A tryptophan sits among the largely hydrophobic strands that form the binding site on this target, a peptidase S26 domain-containing protein from Pentapetalae. All structures and binding outcomes here are computed predictions, not laboratory measurements.

The target sequence: MQVLGPSMLPTLNITGDVVLVEHLSHRIGKLGSGDLVLVRSPLDPNRTLTKRIVAMEGDRVTLSLDPTRSFSSRSLVVPKGHVWIQGDNLYVSRDSRHFGPLPYGLIEGKVFMRVWPPNSFGLLG

The starting binder, of 63 residues: PDFLIVIVDDGDTRAVARITRDAGGLRYEVVEVEEEDDDEDDEEFRRKADFARAVLKAYLAAR

Structure prediction before any mutation:
């Protein structure tokens, strides 16, 4: 049961984190790799998700495609107007590895602070 | 500038409140809530949102 961690472990807890999101950084083009962002899900427009930007437009990302353990990977360049997002937990995240590059227009804002739980209080990113 | 308070569960948003500033200071309004309809959940959200607003107020004052 507890092996099904949230997509952002260890950065965010399984349940109950409260975060603050600001809108300025994405509006003025100040987002970069490593930033946490609130995004509108491309799979369900009624939902938002918290994920980390791994790559910006023009960056190359590498994907492993071979389950047989032969090292086989593919790469792609993130298209203009897009970012590549991933959850910090490799096992449970549905992210750009599932739905591809994310358009900028789906970024709702930058997650910059966790305020709850108190033992995890602090700036993020 | 507007801010959001977001309660996050497993990377998914459970609830969102928008913080705005007016003549009376910072206020928030709930703009998205997952379908859960439990009085205890509402009270917990309110406590967390009140705390988040207080933290943001202090953060902005310290800038």
């Amino acid at each position: 049961m507890q092996v099904l961690g949230p997509s952002m472990l260890p950065t965010l807890n399984i349940t109950g984190d409260v975060v603050l999101v600001e809108h300025l950084s994405h509006r003025i083009g100040k987002l970069g790799s490593g930033d946490l962002v609130l995004v509108r899900s491309p799979l369900d427009p009624n939902r938002t998700l918290t994920k980390r930007i791994v790559a910006m437009e023009g960056d190359r990302v590498t994907l492993s495609l071979d389950p047989t353990r032969s090292f086989s990977s593919r790469s792609l360049v993130v298209p203009k107007g897009h970012v590549w997002i991933q959850g910090d937990n490799l096992y449970v995240s549905r992210d750009s590895r599932h739905f591809g590059p994310l358009p900028y227009g789906l970024i709702e804002g930058k997650v910059f602070m966790r305020v709850w739980p108190p033992n995890s209080f602090g700036l993020l990113g | 500038p507007d801010f959001l308070i977001v309660i996050v569960d497993d990377g998914d948003t459970r609830a969102v409140a928008r913080i705005t500033r007016d003549a009376g200071g910072l206020r928030y309004e709930v703009v998205e809530v997952e379908e859960e309809d439990d009085d205890e959940d509402d009270e917990e959200f309110r406590r967390k949102a009140d705390f988040a607003r207080a933290v943001l107020k202090a953060y902005l004052a310290a800038r």

The binder's first strand pairs, backbone to backbone, with target Asp17, Val19 and Val21. Its second strand meets target Thr48, and its helix lies across target Phe112, Met113, Val115 and that tryptophan, Trp116. Every mutation is made in the binder.

Predicted affinity with lysine in place of Asp12 turns out far lower than that of the starting design. The aspartate, on the second strand, only brushes target Arg47, Thr48 and Leu49, yet with lysine the binder cannot be placed reliably. Repulsion from Arg47 is a plausible cause.

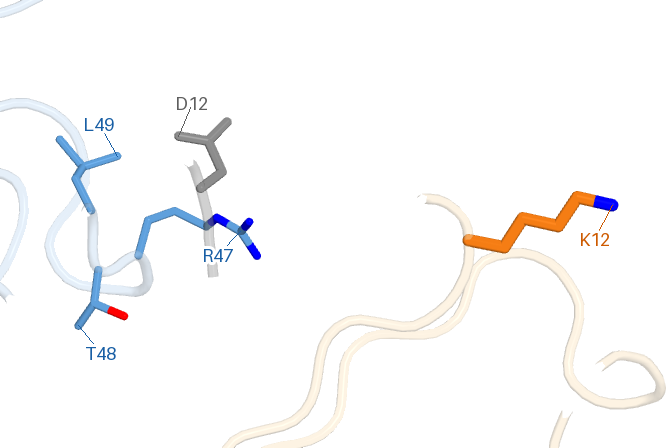
Lysine (orange) in place of Asp12 (gray), laid onto the earlier pose, with target Arg47, Thr48 and Leu49 in blue. Only one of the repeated predictions is pictured each time, with dashes for its possible hydrogen bonds; the text goes by what most predictions agree on, which may be fewer bonds.

The design carrying glycine in place of Lys48 is predicted to underperform the starting binder. This helix lysine hydrogen-bonds to the backbone of target Gly16 and rests against Val18 and Trp116. Glycine leaves the binding arrangement uncertain, perhaps because it removes that packing and loosens the helix.

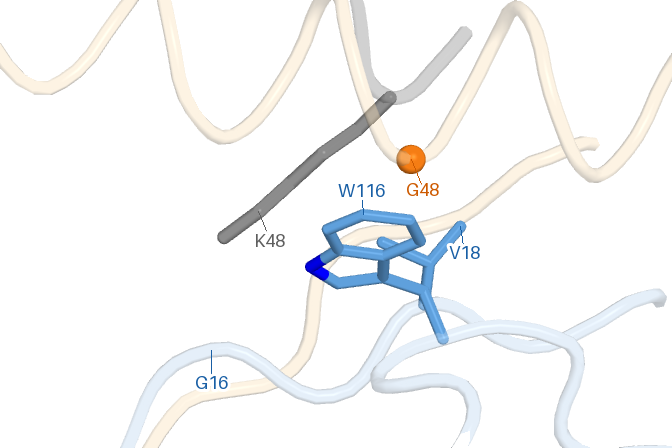
Glycine in place of Lys48, with target Gly16, Val18 and Trp116.

For valine in place of Lys48, the computed verdict is strongly beneficial, and the mutation is carried forward. Valine gives up the hydrogen bond to target Gly16 and nestles against Leu12, Ile14 and Val18. Binder Glu44 also gains a bond to target Asn13, while binder Val8 and Asp10 lose backbone bonds. A compact, uncharged side chain probably suits this greasy patch better than lysine does.

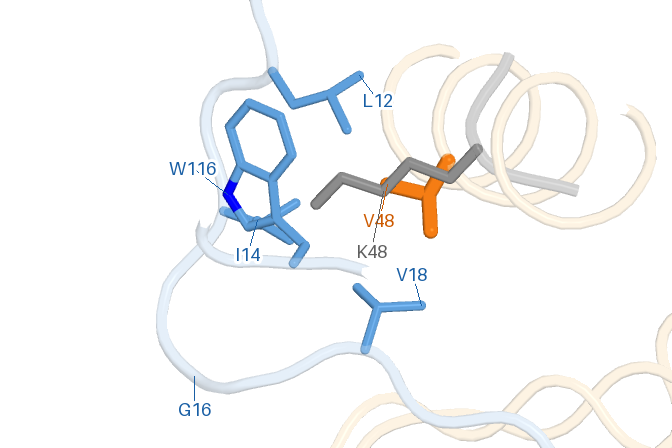
Valine in place of Lys48, with target Leu12, Ile14, Val18 and Trp116.

With leucine in place of Gly11, the modelled design seems to bind less strongly than the best design so far. This loop position keeps its backbone bond to target Thr50 and adds packing against Thr50, Gly87 and Asp88, but binder Phe51 loses target Trp116. The turn may need glycine's flexibility more than extra contact.

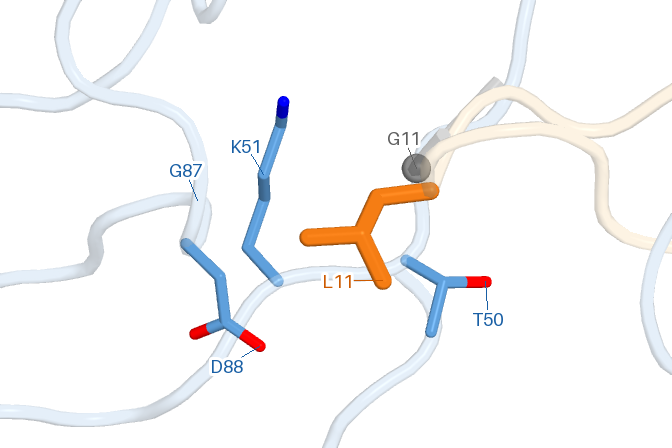
Leucine in place of Gly11, with target Thr50, Gly87 and Asp88.

Incorporating arginine in place of Val8 is expected to leave affinity about the same, so valine stays. Both make the first strand's backbone bond to target Asp17 and touch Thr50. Arginine adds a salt bridge to Asp17 and contact with Val19, but nears the target's positive Arg114, and binder Thr13 loses its backbone pairing. Gains and costs may cancel.

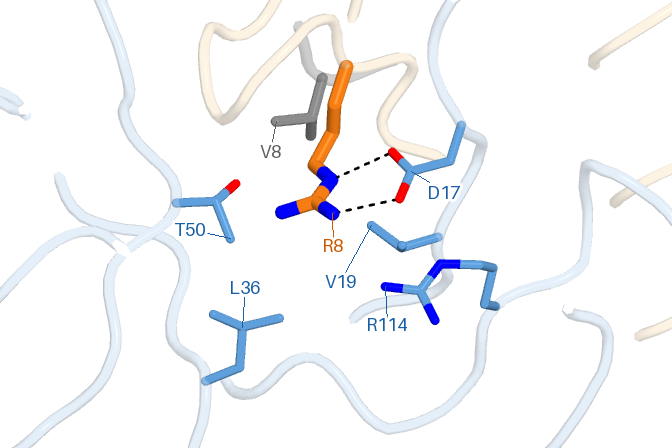
Arginine in place of Val8, with target Asp17, Val19, Thr50 and Arg114.

Computed affinity with arginine in place of Glu44 comes out far below that of the best design so far. The helix glutamate lies against target Leu12, Asn13 and Ile14 and hydrogen-bonds to the Asn13 backbone. Arginine touches target Pro10 instead. Losing the hold on this loop apparently outweighs new bonds elsewhere.

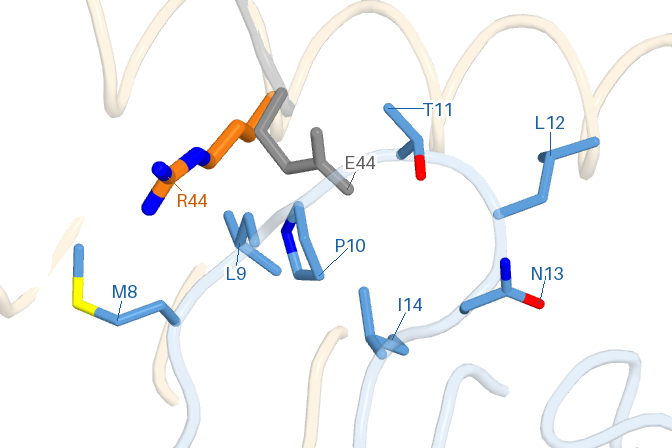
Arginine in place of Glu44, with target Pro10, Leu12, Asn13 and Ile14.

The design with methionine in place of Phe3 falls far short of the best design so far in predicted binding. Phenylalanine, at the start of the first strand, leans on target Glu22 and Phe112; methionine yields no dependable model of the complex. The rigid ring may anchor the strand in a way a flexible chain cannot.

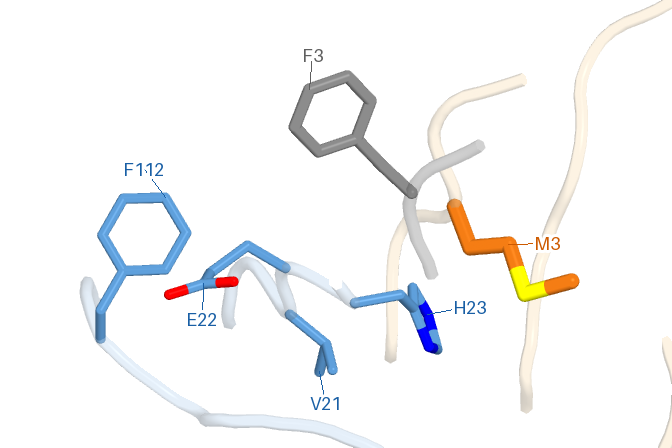
Methionine in place of Phe3, with target Glu22 and Phe112.

Alanine in place of Thr13 is judged strongly detrimental to predicted binding. On the second strand, threonine hydrogen-bonds to both the backbone and side chain of target Thr48. Alanine keeps the backbone pairing and touches Thr48 and Leu49, but the binder shifts and its Glu44 releases target Asn13. The missing hydroxyl probably helps hold the binder in position.

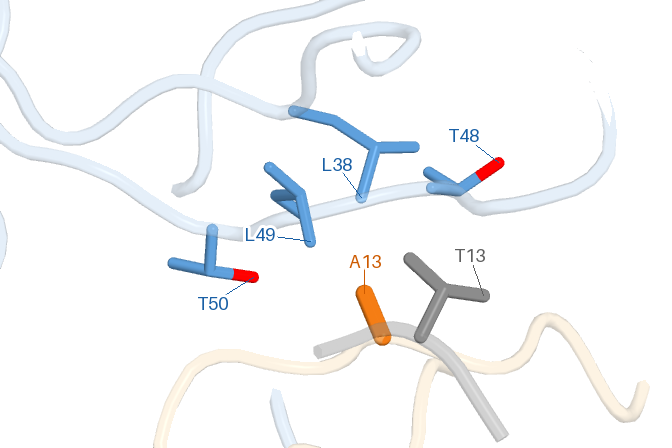
Alanine in place of Thr13, with target Thr48, Leu49 and Thr50.

With leucine in place of Ile7, the modelled design appears to bind more strongly than the best design so far, and this mutation joins binder Val48. Isoleucine only grazes target Thr15, Asp17 and Val18, whereas leucine settles against Ile14, Gly16 and Val18. Strand pairing extends to binder Asp2 and target His23, although the helix loses some packing. Branching farther from the backbone may fit this spot better.

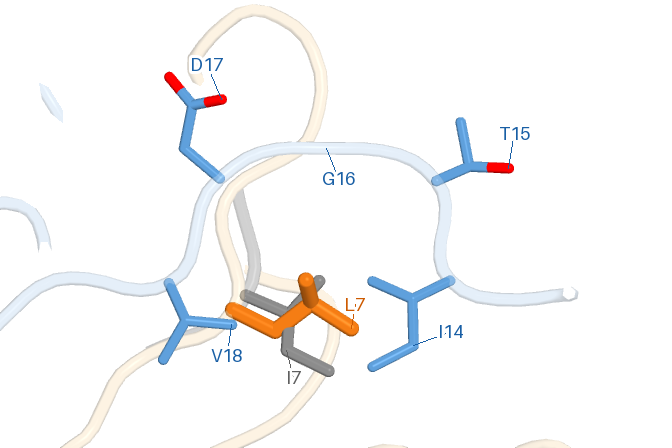
Leucine in place of Ile7, with target Ile14, Gly16 and Val18.

Putting isoleucine in place of Leu56 is expected to reduce affinity relative to the best design so far. The helix leucine scarcely reaches target Leu20 and Phe112. Isoleucine does engage Leu20, but binder Asp2, Val6 and Ala52 lose contacts, suggesting that the local gain disturbs the wider fit.

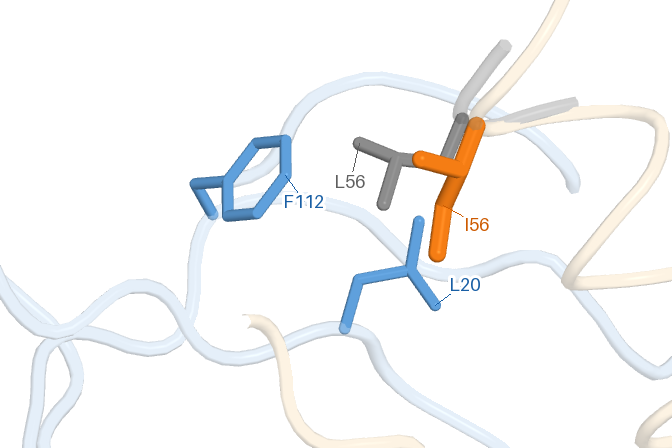
Isoleucine in place of Leu56, with target Leu20 and Phe112.

Predicted affinity with valine in place of Ala52 turns out far lower. This helix alanine touches target Val115, and valine reaches Leu20 as well. However, binder Val48 loses target Trp116, and binder Phe51 loses target Val115. The extra bulk may prop the helix away from the surface.

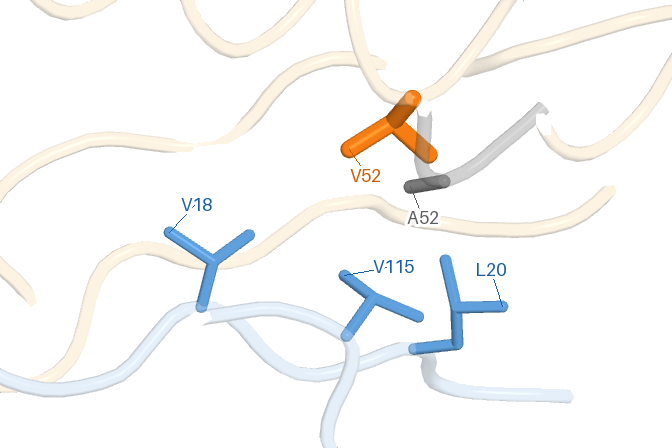
Valine in place of Ala52, with target Val18, Leu20 and Val115.

The design carrying glutamine in place of Leu7 is predicted to trail the best design so far by a wide margin. Leucine's packing against target Ile14, Gly16 and Val18 gives way to faint contact with Asp17 and Val18, and the binder shifts. A polar amide is probably a poor partner for this hydrophobic patch.

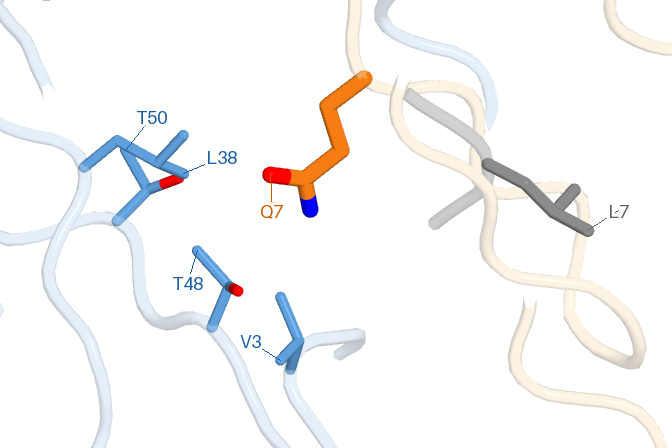
Glutamine in place of Leu7, with the old binder laid onto the new pose beside target Val3, Leu38, Thr48 and Thr50.

For threonine in place of Arg14, the computed effect on binding is negligible, and arginine stays. This second-strand arginine only skims target Thr15, and threonine makes no consistent contact, so there seems little to lose.

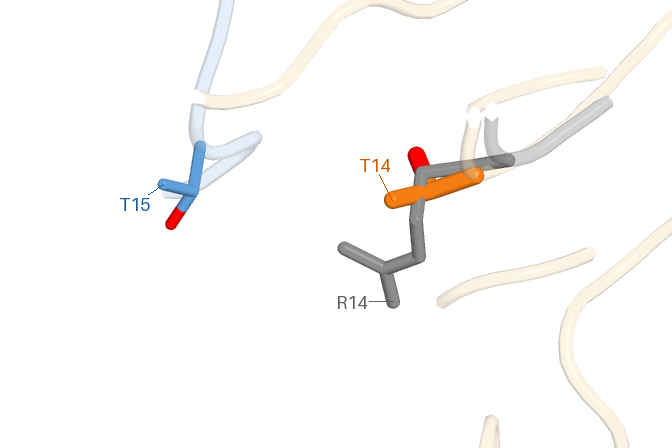
Threonine in place of Arg14, with target Thr15.

With leucine in place of Arg14, the modelled design seems to bind about as strongly as the best design so far, and it is not kept. Leucine also hardly reaches target Thr15, while contacts elsewhere come and go. Similar results from charged, polar and hydrophobic residues suggest a peripheral position.

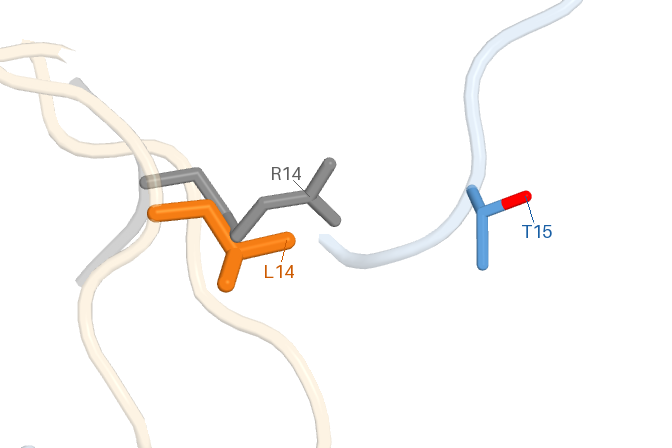
Leucine in place of Arg14, with target Thr15.

Incorporating glycine in place of Asp10 leaves predicted affinity essentially unchanged, so aspartate remains. The loop aspartate hydrogen-bonds to target Asn89 and touches Val92; glycine instead makes backbone bonds to target Ser7, Asn13 and Ile14. The loop may have two comparably favorable arrangements.

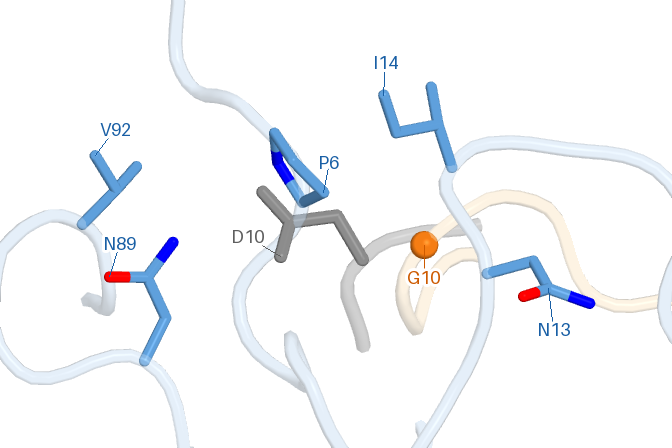
Glycine in place of Asp10, with target Asn13, Ile14, Asn89 and Val92.

Computed affinity with methionine in place of Ile5 comes out lower than that of the best design so far. This first-strand isoleucine lightly touches target Val18, Val19 and Leu20. Methionine presses against Val18 and Leu20, but binder Asp2 loses target His23 and binder Val6 loses target Val21. The longer chain may unsettle the strand.

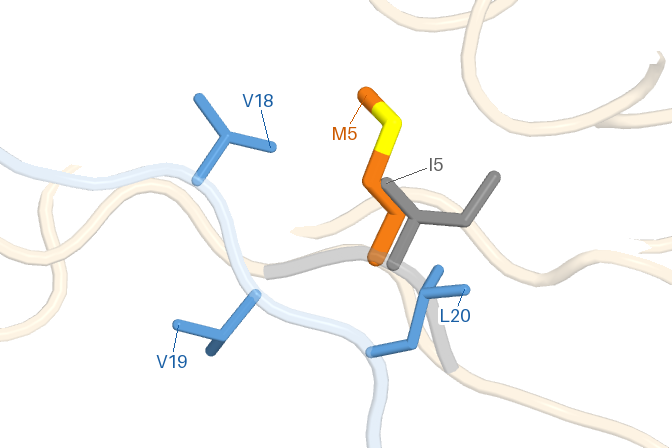
Methionine in place of Ile5, with target Val18, Val19 and Leu20.

The best design overall carries leucine in place of Ile7 and valine in place of Lys48. It is predicted to bind far better than the start, with a confidently modelled interface.

Its sequence: PDFLIVLVDDGDTRAVARITRDAGGLRYEVVEVEEEDDDEDDEEFRRVADFARAVLKAYLAAR

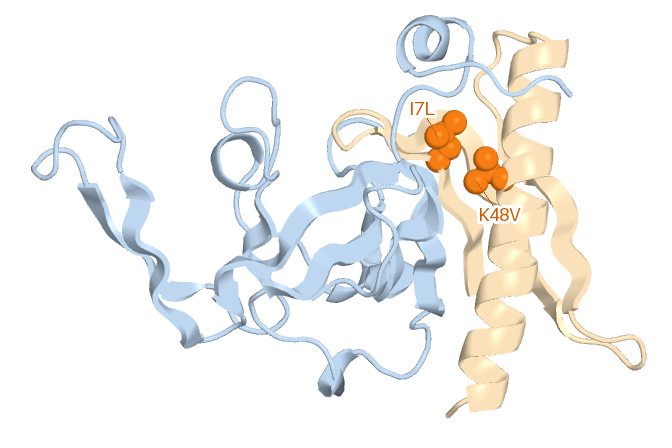
The final complex, with the target pale blue, the binder pale orange and the binder's Leu7 and Val48 side chains as orange spheres.

The predictions favor a binder that pairs its first strand with the target from Asp17 to His23 and covers target Ile14 and Val18 with well-fitted hydrophobic side chains: leucine at binder position 7 and valine at 48. They also favor the binder's aromatic Phe3 against target Phe112, its Thr13 hydroxyl at target Thr48, its acidic Asp12 beside target Arg47, and its Glu44 at the backbone of target Asn13 and Ile14. Binder Phe51, Val55 and Tyr59 add hydrophobic contact, though no mutation tests them.

Binder positions 8, 10 and 14 tolerate the replacements tried. The predictions argue against positive charge at 12 or 44, a polar residue at 7, glycine at 48 and extra bulk at 11 or 52. They also disfavor closer packing at 5 or 56 when it costs contacts along the paired strand.